# An antibody Fv against SYF2

The target was pre-mRNA-splicing factor SYF2.

Target sequence (residues written without a prefix): MDDAPKSAVELAMARLKKKDADEGVTDHPLSADQKNEIAEVRKTYAARLAQEEILYKSRMQGSVDYDERQKFEENYRRDVERLTHERDRKIEKIHAS

Starting Fv (heavy chain H: and light chain L:, each numbered sequentially): VH: QVQLQHSGGGLEQPGGSLRISCAASGFIFSLYDMSWVRQAPGKGLQWVSTIRISSSTIHYADSVRGRFTVSRDTSKNMVYLQMNSLRVEDTALYYCVKDADALEFWGQGTLVTVSS VL: DIQMTQSPATLSVSPGETVTLSCRASQSVDDDLAWYRHKAGQAPMILVSGAKFLHSGAPARFSGSGYGTEFTLTITSLQSEDFAVYYCLQDYYWPWTFGQGTKVEVK

Predicted complex (target, then binder):
């Protein structure tokens, strides 16, 4: 069978295809295991956030002191921000694995 | 309020076995990983083991792998560390830790002494 | 394993001073860095996680910063309970590793 040399255009096209493959950015779809892990992280943090909200509302309902209520609000806001960051970081790591 | 109650510490000889445990309360136990951290006399903190929520994923420090086994009982809110083939260098204060992607809350620890 | 190096090893200061503690990782741990205060005879207490997130039980005078390999903990207006040993922990890569600690002692 004839192995005729490739034209300059064909070699350039092969180089472009190789370059795209080497750059492989964003062509790593999530595996079934990765999707399951992300779902578990989301479920766990939804439950943790719900628990924090319940505790916050209970503390606010049992308090009449202005300064104490301000502290409960600030702590709740920080806890929500922290838990949200933890969730997003865990999901980010799963995407990169 | 979060509480981690330790039990089971004591004195053992090299080559011996000991189980230490930690009772958790004040949080939804099944939502958190649990970790063990130890501190040898005059030394810093050393991570020992982490058991994930699923209990199917467990990590150990190299110095204890094959000798220590961590387990958890979700129905009793308990974490256990089974320590076999004990060595003098295992002498330490052992902390049970509530783990939320950080070592968030620590028990007071239980002392394990390994001495001939 | 990722080596965590804390500096200084010991810091002698007076109450009311502002101090900065340093922690360096041997390779990037992104922002997966936590700080702990450990007073003798007590359990360690988390101060900061995710490099910068102050935990609700930690005093507001603590703040953390950093990303990658270089991290700092700043204590403003140091109080008597702040004379303790401070540890950093990376939880990016197994095995998790602590720094060797910085002892903050009264001058």

All structures and binding effects described here were predicted by computation, and none was measured.

## The light chain near R82 and K93

The first step, L:S49L, changed a framework serine that lightly touched R82 and E86. With leucine introduced, the predicted verdict for binding was impairment. The variant had no reliable pose, so its contacts could not be read, though the larger side chain may have crowded the target helix. The starting design remained the baseline.

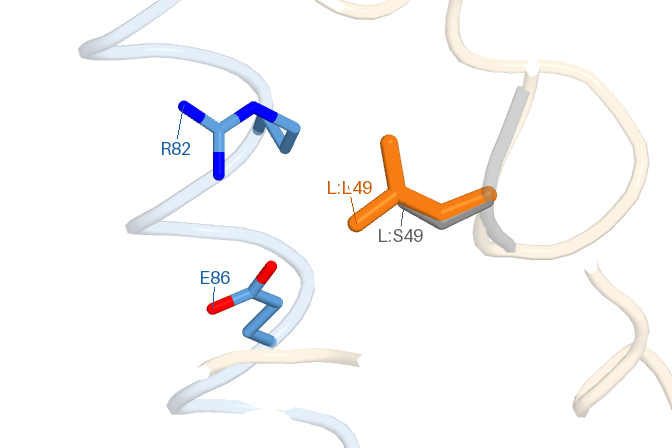
L:S49L near R82 and E86, with the variant laid onto the earlier design's pose, the old side chain in gray, the new one in orange and target residues in blue. The close-ups each come from a single predicted structure, whose polar contacts are dashed; the description keeps to bonds found in a majority of the models.

Step 2 tried L:Y92A in CDR-L3, where the tyrosine only grazed K93. Binding held steady in the model, and the change was not kept. Alanine grazed K93 too, which suggested that the aromatic ring had contributed little.

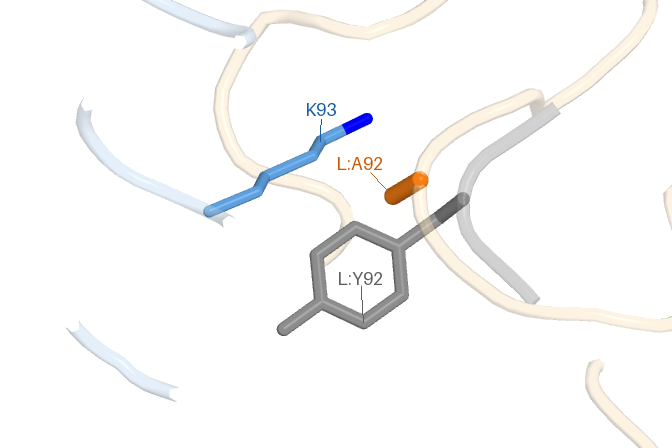
L:Y92A beside target residue K93.

## CDR-H1

H:Y32I replaced a tyrosine that packed against R48. Evaluating it suggested much poorer binding, and the tyrosine stayed. No dependable pose emerged. An aromatic face can lie along an arginine's flat guanidinium group, and a short, branched isoleucine probably could not supply that support.

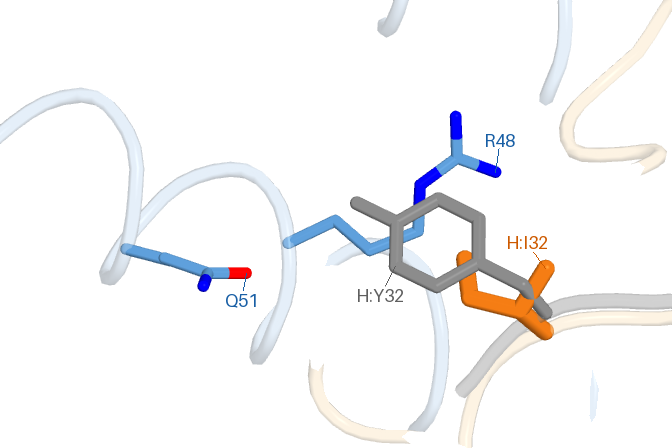
H:Y32I with target residues R48 and Q51.

Next door, H:D33I changed an aspartate in marginal contact with R48 and K90. The predicted consequence was greatly weakened binding, and the change was dropped. This variant also lacked a trustworthy pose. Since the aspartate had made so little contact, a poor fit for the branched, hydrophobic replacement was a plausible cause.

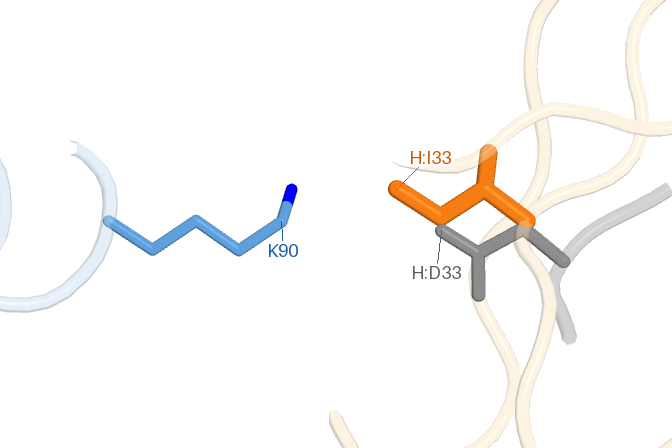
H:D33I near target residue K90.

## CDR-L3 and the heavy-chain loops

Step 5, L:Y92R, returned to the tyrosine at the edge of K93. Set against the baseline, the variant was predicted to be an equivalent binder, and it was not adopted. The arginine sat near the like charges of R89 and K93. Elsewhere, L:L54 gained packing on R78 while H:L31 lost its packing on R48. The expected repulsion carried no evident cost, perhaps because a flexible arginine can turn its charge toward solvent.

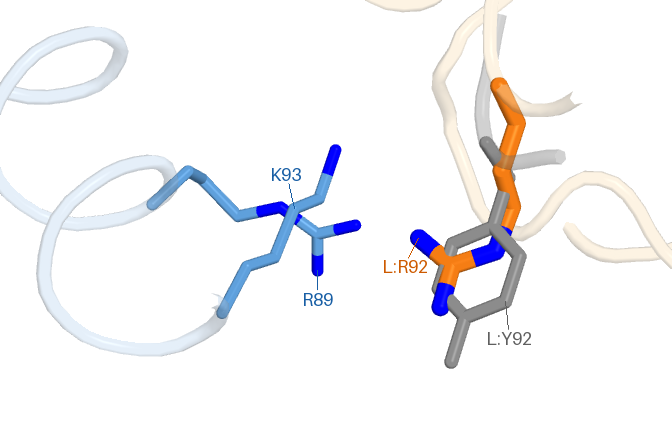
L:Y92R with target residues R89 and K93.

In CDR-H2, H:I53Y altered an isoleucine that rested against T44. With tyrosine there, the computed verdict was impaired binding, so the baseline stood. The model could not place the variant with confidence. The ring may have been too large for the space beside the helix.

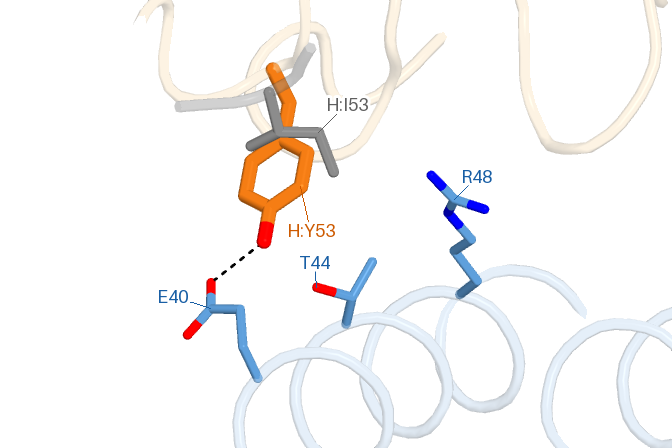
H:I53Y with target residues E40, T44 and R48.

Step 7 tried H:D33G, removing the side chain that brushed R48 and K90. Modelled binding held steady, and the change was set aside. Glycine made no lasting target contact, while H:D101 gained a salt bridge to K90. The aspartate's charge therefore seemed dispensable, and the earlier isoleucine result more likely reflected its shape or hydrophobicity.

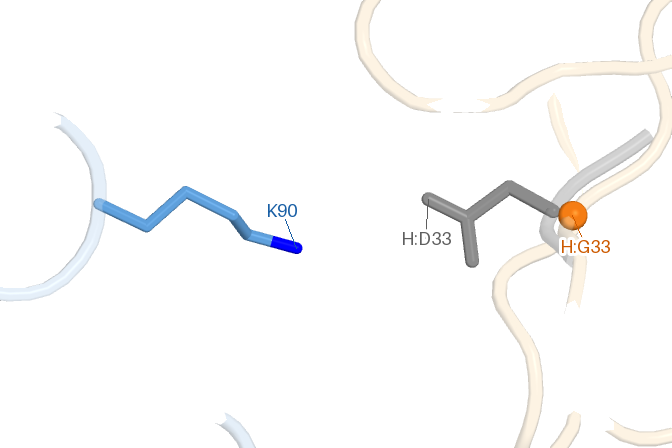
H:D33G near target residue K90.

## The light-chain loops facing R89 and K93

L:Y92D put an acid in place of the tyrosine that skimmed K93. The calculation suggested better binding, and this variant became the baseline. The aspartate formed salt bridges with both R89 and K93, which lie about one helical turn apart. Alanine and arginine had made no difference here, so the gain probably came from adding a complementary charge and not simply from removing the ring.

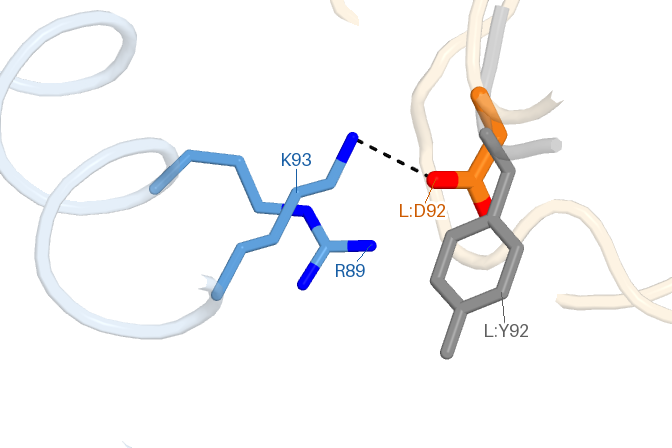
L:Y92D with target residues R89 and K93.

On that background, L:D91Y replaced the neighbouring aspartate, which had only slight contact with K93. The predicted consequence was strengthened binding, and the change was carried forward. L:Y91 made a hydrogen bond to K93 involving the backbone. Such a bond does not require a tyrosine ring, so the effect may have been indirect, through the way the larger residue set the loop's shape.

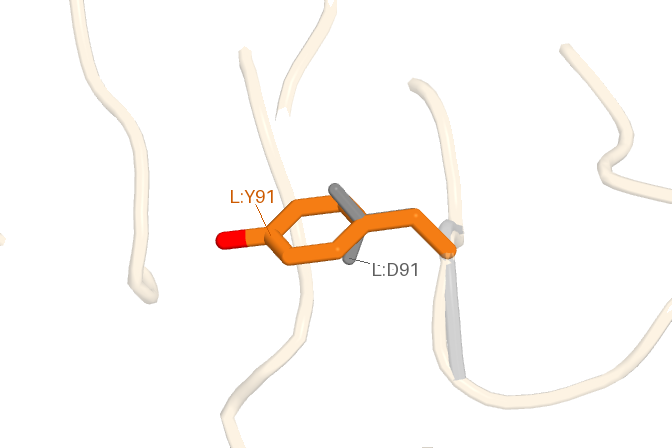
L:D91Y, with the old binder laid onto the new pose and no target residue close enough to be drawn.

In CDR-L1, L:D30K reversed the charge of an aspartate that by now packed on R89 and formed a salt bridge with it. Compared with the baseline, the variant was a stronger binder in the model, and it joined L:Y92D and L:D91Y in the new baseline. The lysine still packed on R89, although their charges were now alike. H:A100 gained a backbone hydrogen bond to K90, H:D101 came near the like charge of E86, and L:L54 lost a contact it had acquired with R78.

The local contacts did not explain the gain. Possibly L:D31, L:D32 and L:D92 already offered R89 enough acidic partners, and the change let the whole interface settle differently.

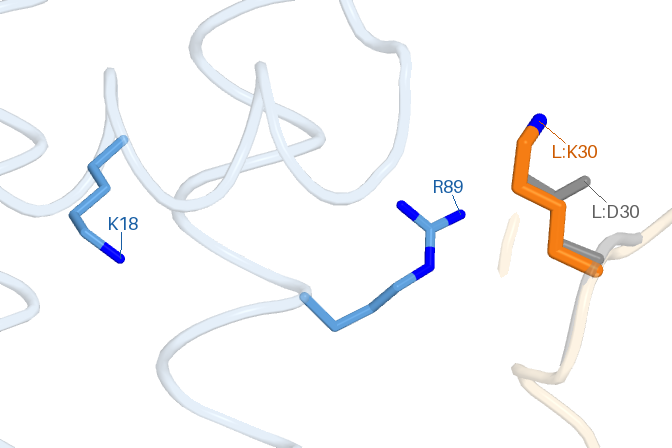
L:D30K with target residues K18 and R89.

## CDR-L2, CDR-H2 and the light-chain framework

Step 11, L:H55W, enlarged a CDR-L2 histidine that packed on R82. With tryptophan introduced, the predicted verdict was no change, and the histidine was retained. Tryptophan packed on R82 as well, so either ring appeared to serve. H:D101 gained a salt bridge to K90 and L:L54 a backbone hydrogen bond to R78. Meanwhile, H:A100 lost its bond to K90, and H:D101 gave up both its packing on E86 and the unfavorable charge pairing there.

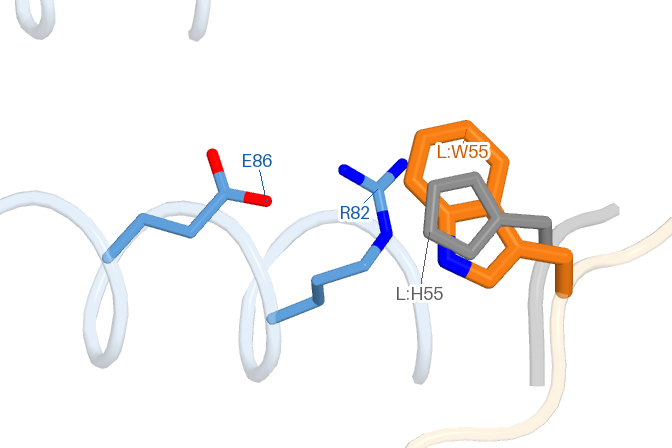
L:H55W with target residues R82 and E86.

Step 12 tried H:I53N, at an isoleucine that in this baseline only brushed T44 and R48. Binding stayed level according to the model, and the baseline was unchanged. Asparagine kept a faint contact with T44. Taken with the tyrosine result, this suggested a peripheral site where size mattered more than hydrophobicity.

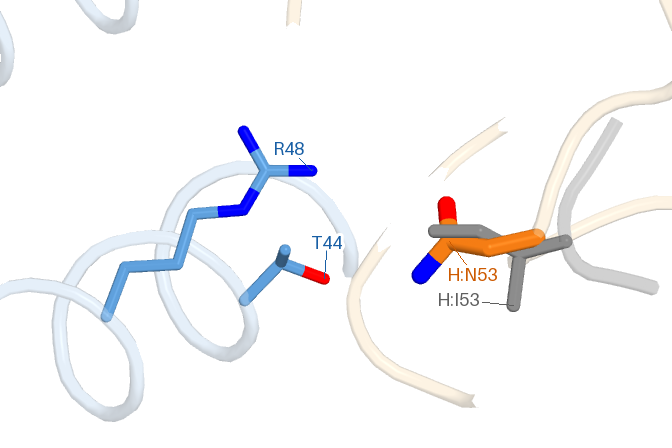
H:I53N with target residues T44 and R48.

L:S49D revisited the framework serine lying lightly against R82 and E86. The prediction pointed to much poorer binding, and the serine stayed. Aspartate packed on R82 but brought its negative charge close to E86. As in step 11, H:D101 traded E86 for a salt bridge to K90 and H:A100 lost its hydrogen bond, so those shifts alone were unlikely to be the cause. With leucine also unfavorable, the site seemed to have little spare room, and repulsion from E86 probably added to the cost.

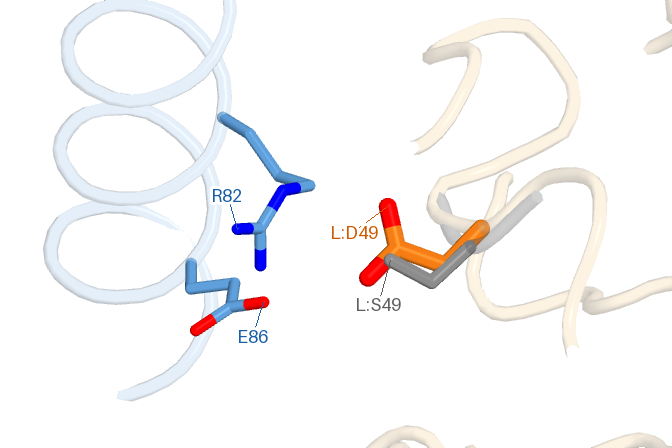
L:S49D with target residues R82 and E86.

## The heavy chain around R48 and K90

H:L31Q changed a CDR-H1 leucine that packed on T44 and A47 and had a backbone hydrogen bond with R48. The computed consequence was preserved binding, and the change was not taken up. Glutamine kept the hydrogen bond but lost the packing, while H:D101 gained the salt bridge to K90. Either that packing was worth little or the new bridge offset its loss.

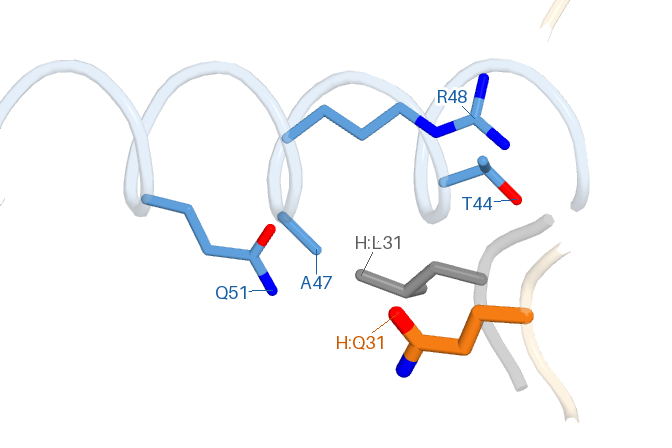
H:L31Q with target residues T44, A47, R48 and Q51.

In CDR-H3, H:A100Y replaced the alanine that had a backbone hydrogen bond with K90. Against the baseline, the variant was predicted to be a weaker binder, and it was discarded. The tyrosine packed on R48 and L83, hydrogen-bonded to E52 and made a backbone hydrogen bond with R48 in place of the one with K90. H:D101 again bridged to K90. These added contacts did not account for the decline, though fitting a large ring between the target's helices may have strained the loop or the pose.

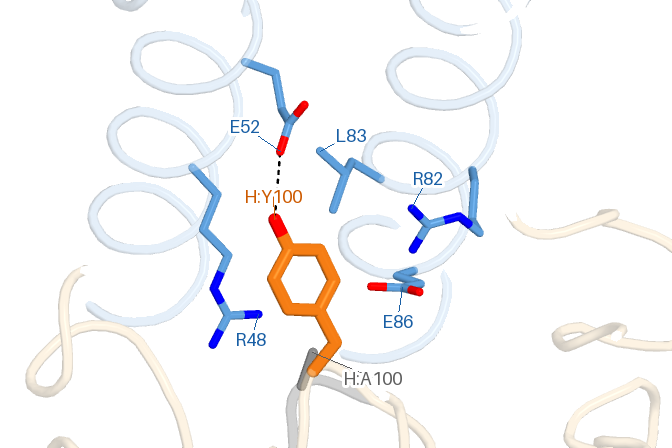
H:A100Y with target residues R48, E52, R82, L83 and E86.

H:L31V shortened the leucine that lay against T44 and A47 and bonded to R48 through the backbone. With valine in place, the modelled verdict was impairment, and the leucine was kept. Valine retained the A47 packing and the R48 bond but no longer packed on T44, and H:A100 lost its bond to K90. Glutamine had given up T44 without penalty, so that loss was not a sufficient explanation. Valine's branching next to the backbone may have suited the loop less well.

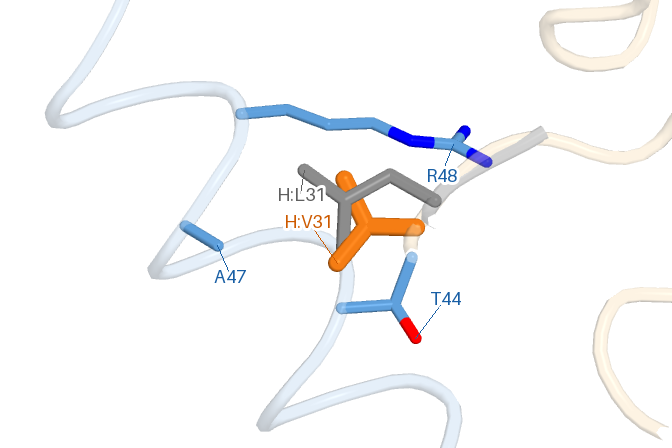
H:L31V with target residues T44, A47 and R48.

## The resulting interface

The best design overall was the baseline from step 10, carrying L:Y92D, L:D91Y and L:D30K. It was predicted to bind far better than the starting Fv, with moderate confidence in the modelled interface.

Final sequence: VH: QVQLQHSGGGLEQPGGSLRISCAASGFIFSLYDMSWVRQAPGKGLQWVSTIRISSSTIHYADSVRGRFTVSRDTSKNMVYLQMNSLRVEDTALYYCVKDADALEFWGQGTLVTVSS VL: DIQMTQSPATLSVSPGETVTLSCRASQSVKDDLAWYRHKAGQAPMILVSGAKFLHSGAPARFSGSGYGTEFTLTITSLQSEDFAVYYCLQYDYWPWTFGQGTKVEVK

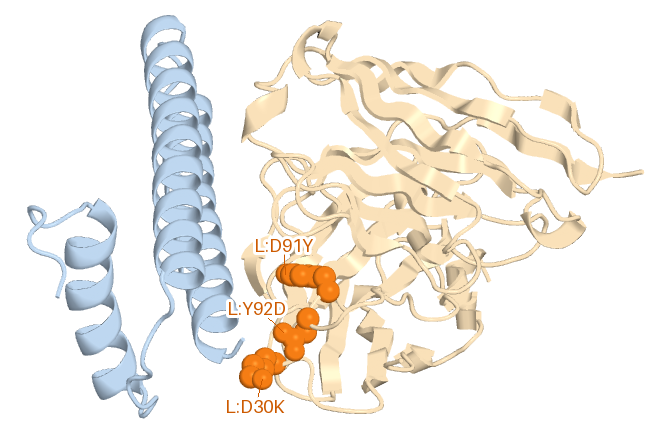
The whole final complex, with the target in pale blue, the binder in pale orange and the side chains that differ from the start as orange spheres.

## What the predictions favored against SYF2

The predictions favored acidic side chains facing R89 and K93. L:D32 and L:D92 each bridged to both, while L:D31 bridged to R89 and hydrogen-bonded to H85. More acid was not always better, however, since tyrosine was preferred to aspartate at L:91 and lysine to aspartate at L:30.

Rings covered other parts of the helical surface. H:Y32 packed on R48, and isoleucine was a very poor substitute. L:F53, which was never varied, lay across E81, R82 and H85, and either histidine or tryptophan at L:55 packed on R82. Backbone hydrogen bonds linked H:L31 to R48, H:A100 to K90 and L:Y91 to K93. Leucine or glutamine suited H:31 better than valine did.

Elsewhere the models favored modest side chains: serine at L:49, alanine at H:100, aspartate or glycine at H:33, and isoleucine or asparagine at H:53. They argued against larger or more hydrophobic replacements at those sites, even one that added contacts, and especially against isoleucine at H:33 or an acid at L:49 beside E86.